Client: My target is an ester cyclase from Halobacteria: MNADVDPHIEAALEALNRQDTDGLVAEFVDGGTFTDPFVTEGVSGAELRAYFSDLFEAAPDLHLDVDRVVSPADGPTAIEGAYVGTHRGTLDGIPPTGNSVVVPTMVVIDVSPDGITAWRDYWDSRTFFEQLGLTFPEVVPLLPGLAVRKLKEFV

The starting minibinder is: MTEEEKEENAEIIRIVRFLTELIKHLLEDVDLDDPELVKKISEFAEEFHEVMEMLIEKYKDNPKLVKKLKKQKRKHEKNVKKFEKRVKKH

Structure prediction before any mutation:
């Protein structure tokens, strides 16, 4: 994996896997974007920093468990693996559940000589919610008012 | 805009995006033969909609945040409409 993978991607994966928000963001070019099932239009800059900082706070062991990398000389790098973490901090108004998540993921990353231009996560939000216990039947004791009560604090 | 205001806006839209997706799946997945659960999910979806309307009014002087909130509100309304059609056909 090492010699055929762009150094920015390698450094970004290392930073992600040690929950180093500053190190991760540093590998993106100015205006470089991150997308996933929640942020389909993408986030960059300060919003990108906040997004990962909040995720690492909610899951201090969050990491990408890499199974396979395809990195052609002319084209994006594709990573097959899983996001792995334990829900130990508040996540978007949901108090820590203690649940472990293992979310099968494909990551497609574009680079320029100056850094990552696009990092695109492809995973299933239903799987994510199921592993957090936010689906039926587990969700019934938690309904309603979890994240909505947190959101109401801003009103 | 201060750093505190930027952080607050980011947290608001993050939670709204999370709830929009969560409620979408709950509306799609609820067992329509369980009327108590249908009622609870419907009330939850209505409460979220009302909170989004309150946020849009409170932050009306912040056009970037309002644009993001209105996009999520439209998505939520479409999700609820699909759910209501499922209930009606059941």
């Amino acid at each position: 994996m090492n010699a055929d993978v762009d150094p920015h991607i390698e450094a970004a994966l290392e930073a992600l896997n040690r929950q180093d928000t500053d190190g991760l963001v540093a590998e993106f070019v100015d205006g470089g974007t991150f997308t996933d099932p929640f942020v389909t239009e993408g986030v960059s800059g300060a919003e990108l920093r906040a997004y990962f900082s909040d995720l690492f706070e909610a899951a201090p062991d969050l990491h990408l468990d890499v199974d396979r990398v395809v990195s052609p000389a002319d084209g994006p790098t594709a990573i097959e693996g899983a996001y792995v973490g334990t829900h130990r901090g508040t996540l978007d108004g949901i108090p820590p559940t203690g649940n472990s998540v293992v979310v099968p993921t494909m990551v497609v990353i574009d680079v320029s000589p100056d850094g990552i231009t696009a990092w695109r996560d492809y995973w299933d939000s239903r799987t994510f919610f199921e592993q957090l216990g936010l689906t039926f039947p587990e969700v019934v004791p938690l309904l309603p008012g979890l994240a909505v009560r947190k959101l109401k604090e801003f009103v | 805009m201060t750093e505190e205001e930027k952080e607050e806006n980011a947290e608001i839209i993050r939670i709204v995006r999370f709830l929009t997706e969560l409620i979408k799946h709950l509306l799609e997945d609820v067992d329509l033969d369980d009327p108590e659960l249908v009622k609870k999910i419907s009330e939850f979806a209505e409460e979220f909609h009302e909170v989004m309307e309150m946020l849009i009014e409170k932050y009306k002087d912040n056009p970037k945040l309002v644009k993001k909130l209105k996009k999520q509100k439209r998505k939520h309304e479409k999700n609820v409409k699909k759910f209501e059609k499922r209930v009606k056909k059941h």

How does it sit?

Consultant: The structures and binding effects here are all computed predictions, with nothing measured. The binder's first helix lays Phe18 and Leu22 against target Phe129 and Leu134, while its Arg17 pairs with target Glu41 and Glu47. The second helix covers target Val148, Leu151 and Phe154, and the third adds salt bridges.

Client: What does L37K+E47D do?

Consultant: It ranks about level, so the start remains the incumbent. Binder Lys37 touches target Phe136 as leucine does, and the shorter Asp47 keeps the salt bridge to target Lys152.

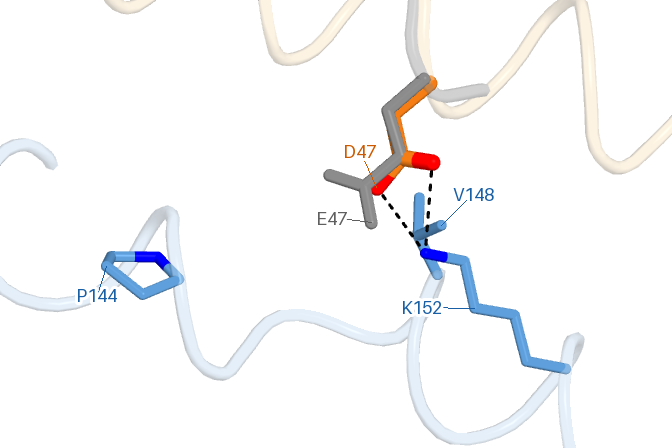
E47D near target Val148 and Lys152, with the old side chain gray, the new one orange and target residues blue. In every panel, a dashed line is a polar contact in that particular model; a bond that most other predictions lack is treated as absent in the text.

Client: And L22I+L26I?

Consultant: That variant ranks worse and is dropped. Both isoleucines keep the leucines' partners and add others, including target Pro144 and Val140, but binder Phe18 loses target Leu134. Branching near the backbone may suit this helix poorly, though neither change is isolated.

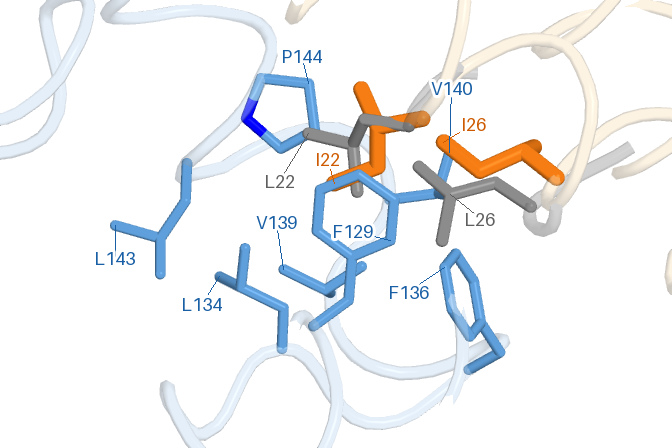
L22I+L26I among target Phe129, Leu134, Phe136, Val140 and Pro144.

Client: How about I12M+R14V+F48L?

Consultant: The ranking hardly moves, and the incumbent stays. Binder Met12 still meets target Phe154, Val14 gives up arginine's salt bridge to target Asp92, and Leu48 only grazes target Leu151. Either those lost contacts matter little or the changes offset each other.

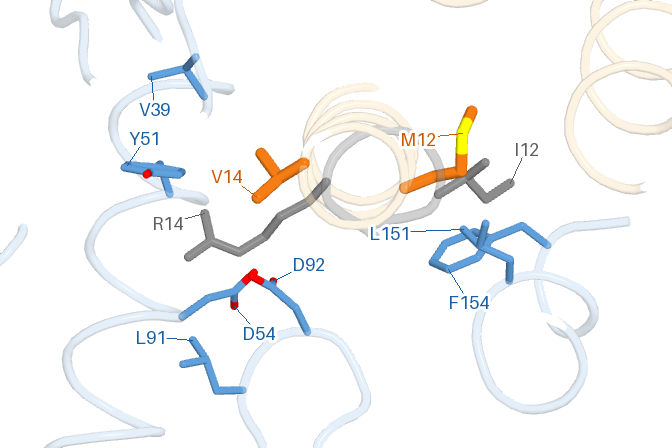
I12M+R14V with target Tyr51, Asp54, Asp92 and Phe154.

Client: What happens with V51T?

Consultant: It ranks better and becomes the incumbent. Threonine lies against target Leu151 and Lys152 just as valine does, so the contacts don't explain the gain. Its hydroxyl may be more comfortable beside a charged lysine.

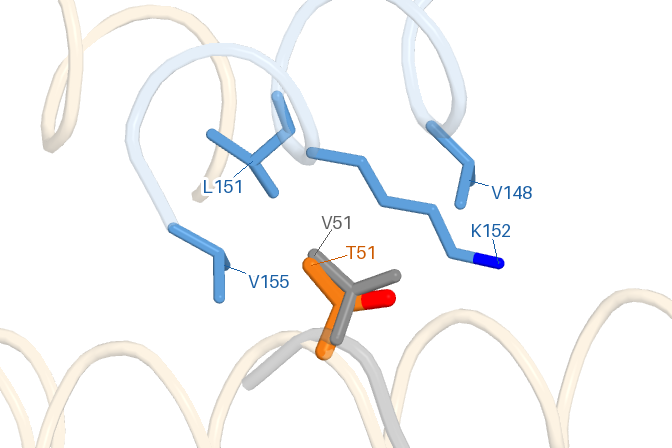
V51T beside target Leu151 and Lys152.

Client: And I13D+R14K+K71R?

Consultant: This ranks worse, so none is kept. Binder Lys14 and Arg71 preserve their positions' salt bridges. Asp13 has no lasting contact where isoleucine brushes target Glu47, and binder Arg17 loses its bridge to that glutamate. The added negative charge could be disturbing that pairing.

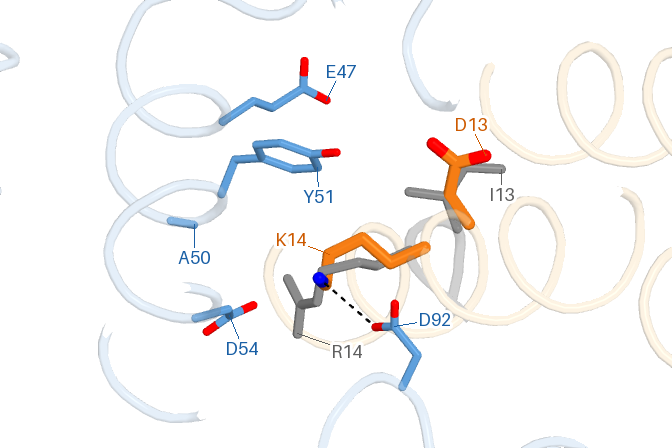
I13D+R14K near target Glu47, Asp54 and Asp92.

Client: What about L22F?

Consultant: It also ranks worse than the incumbent. The ring keeps target Phe129 and reaches target Leu134 and Pro144, while binder Asp29 loses target Phe136. Perhaps the bulk shifts the helix; extra contacts need not mean a better fit.

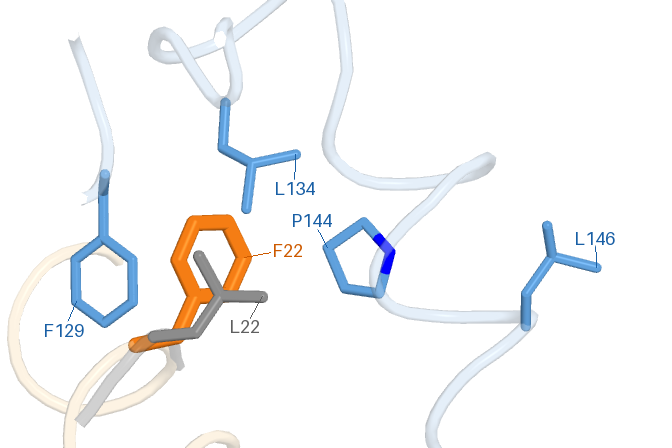
L22F with target Phe129, Leu134 and Pro144.

Client: How does A10Y+E28Y fare?

Consultant: It ranks better, and both changes carry forward. Binder Ala10 has no steady partner, whereas Tyr10 lies across target Ala46, Glu47 and Ala50. Binder Tyr28 surrenders a salt bridge and merely skims target Arg126. The newly covered patch is the likelier reason, but no variant separates the two.

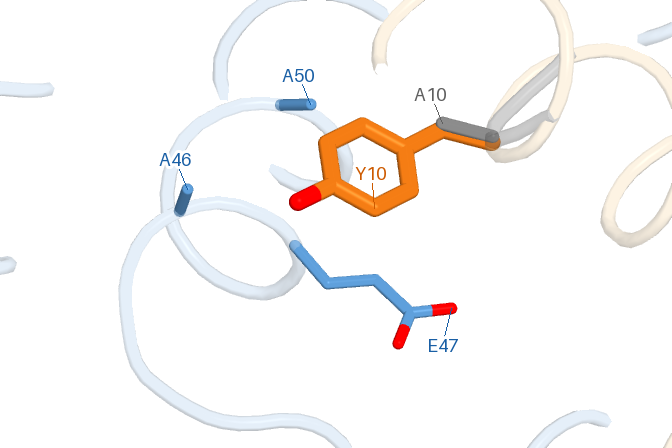
A10Y beside target Ala46, Glu47 and Ala50.

Client: And H25V?

Consultant: Effectively a tie, so it isn't adopted. Valine stays against target Arg126 and Phe129 without histidine's hydrogen bond to target Ser125, suggesting that bond is dispensable.

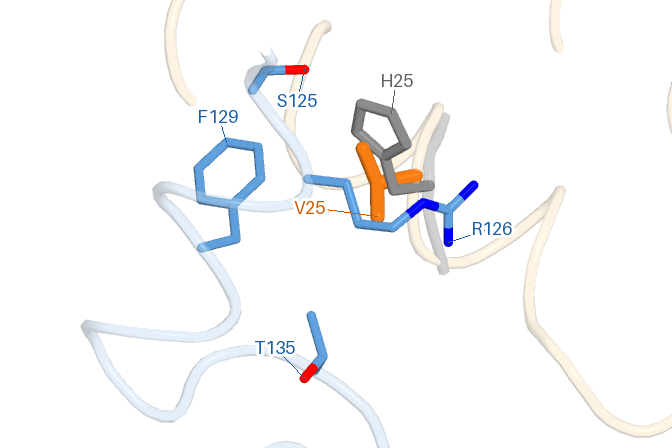
H25V near target Ser125, Arg126 and Phe129.

Client: What of R14G+H25V+L37Q?

Consultant: This variant ranks better and takes over as incumbent. Binder Gly14 abandons the salt bridges to target Asp54 and Asp92, Val25 sits as just described, and Gln37 keeps target Phe136 but loses target Val140. Meanwhile binder Phe18 gains target Leu91, and binder Glu21 hydrogen-bonds to target Ser125. Removing arginine may let the helix settle differently. Since H25V alone is neutral, the gain probably involves the other changes or their combination.

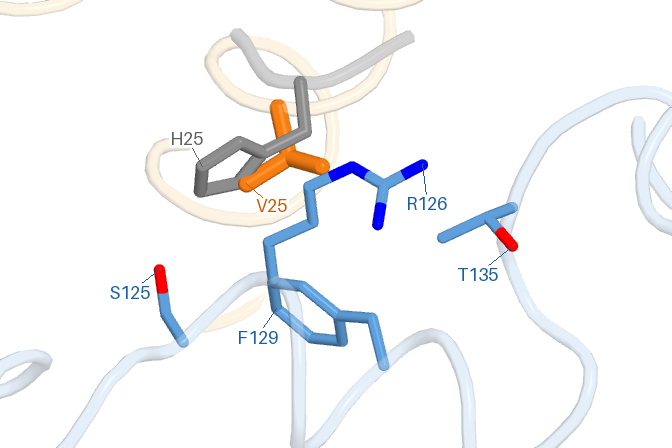
H25V with target Ser125, Arg126, Phe129 and Thr135.

Client: What does E8A do?

Consultant: It leaves the ranking much the same, and the incumbent stands. Alanine touches target Phe154 as glutamate does, so the charge seems unnecessary.

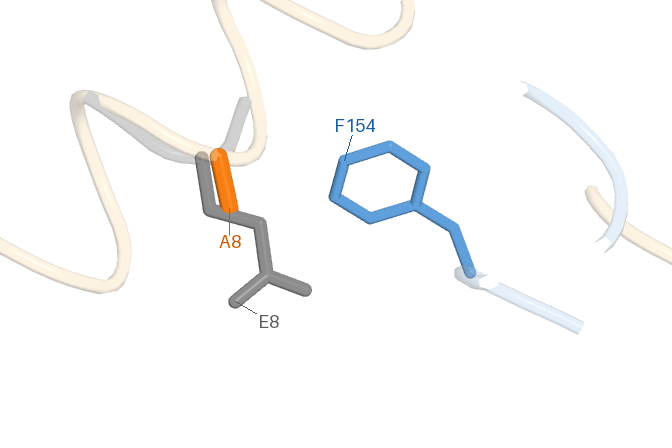
E8A beside target Phe154.

Client: And I15F+V30I+K40M?

Consultant: The set ranks worse. Binder Phe15 trades target Ala147 for Lys150, binder Ile30 stays on target Phe136, and binder Met40 rests on target Val140, which lysine only skirts. The ring may fit isoleucine's niche poorly, though any of the changes could be responsible.

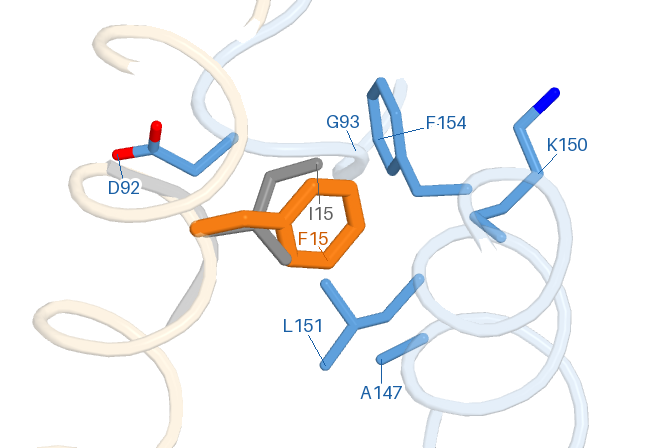
I15F among target Asp92, Gly93, Ala147, Lys150 and Leu151.

Client: How about K58R?

Consultant: No real difference, so lysine stays. Arginine keeps target Val155 but loses target Phe154, including a hydrogen bond to its backbone. Binder Tyr59 picks up such a bond, which may compensate.

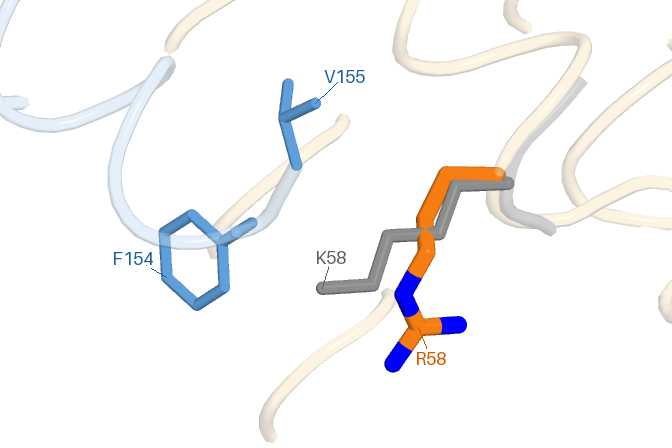
K58R near target Phe154 and Val155.

Client: And E47M on the binder?

Consultant: It ranks alongside the incumbent without replacing it. Methionine still lies against target Val148 and Lys152, so the salt bridge that glutamate makes to that lysine appears to add little.

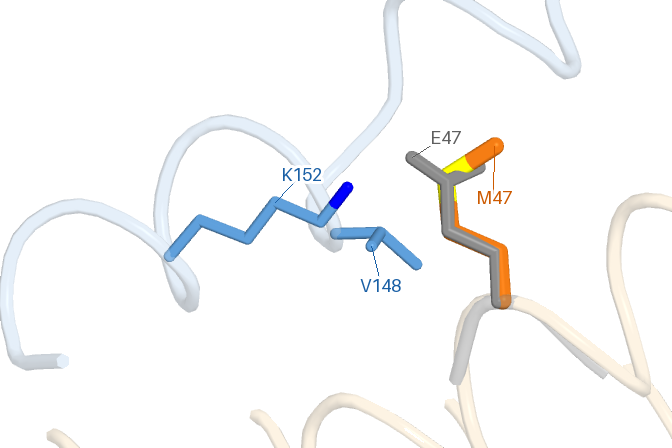
E47M beside target Val148 and Lys152.

Client: What happens with Y10H+I12Y+L19Y?

Consultant: That ranks worse. Binder His10 lets go of the patch around target Ala46, while Tyr12 retains target Phe154. Binder Tyr19 exchanges target Val148 for Ile94 and Leu146 and hydrogen-bonds to the target's Ala147 backbone. The uncovered patch or crowding at binder position 19 could outweigh that bond.

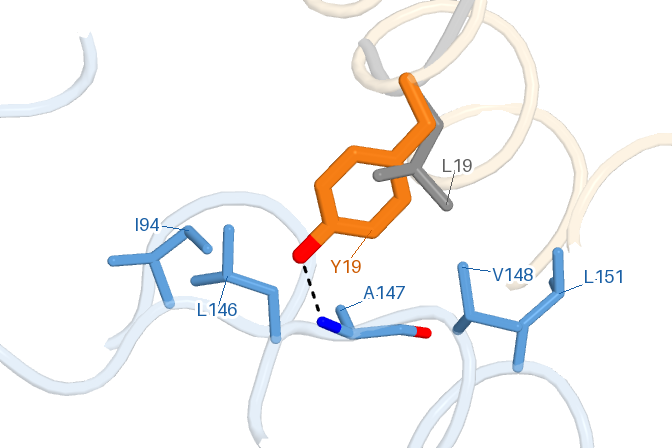
L19Y among target Ile94, Leu146, Ala147 and Val148.

Client: And I12W+K40Y+E47W?

Consultant: The ranking is worse here too. Binder Tyr40 settles on target Val140, but Trp12 loses target Phe154, and Trp47 loses target Val148 and Lys152. Tryptophan may be too bulky to lie against these surfaces, though the changes aren't separated.

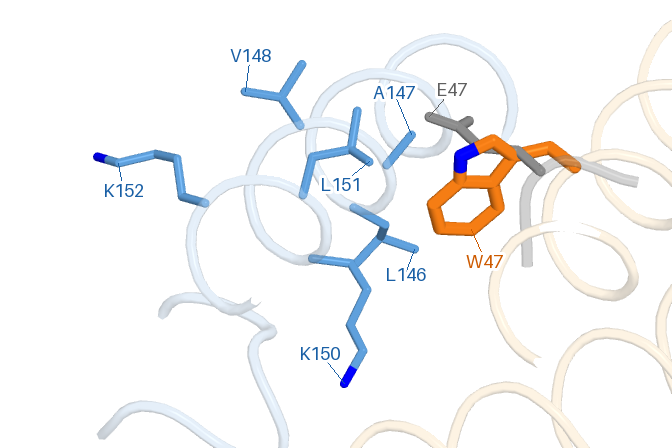
E47W near target Val148, Leu151 and Lys152.

Client: Which design comes out best overall?

Consultant: The one carrying A10Y+R14G+H25V+E28Y+L37Q+V51T, which ranks far better than the start and has a confidently predicted interface.

Its sequence is: MTEEEKEENYEIIGIVRFLTELIKVLLYDVDLDDPEQVKKISEFAEEFHETMEMLIEKYKDNPKLVKKLKKQKRKHEKNVKKFEKRVKKH

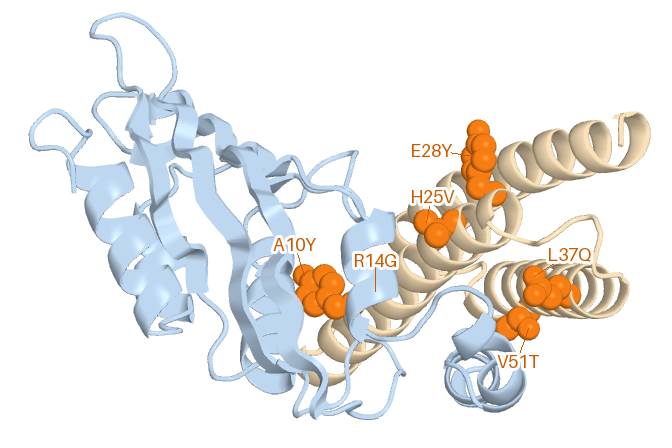
The final complex, with the target pale blue, the binder pale orange and side chains that differ from the start as orange spheres.

Client: So what does this target want from a binder?

Consultant: The predictions favor a closely fitted hydrophobic face. Binder Phe18 and Leu22 cover target Phe129 and Leu134, and binder Leu26 and Val30 meet target Phe136. Binder Ile15, Leu19, Phe44, Phe48 and Leu55 line the target's stretch from Ala147 to Val155. Around that face, binder Arg17 and Lys68 meet target glutamates, and binder Asp29 pairs with target Arg126, though none of those three is varied.

On the binder, the predictions also favor threonine at 51 and, within combined changes, tyrosine at 10 and glycine at 14. Positions 8, 25, 47 and 58 tolerate substitution, even at the cost of a hydrogen bond or salt bridge. Phenylalanine at 22 is disfavored, as are combinations bringing isoleucines to 22 and 26, aromatic rings to 15 or 19, aspartate to 13, or tryptophans to 12 and 47.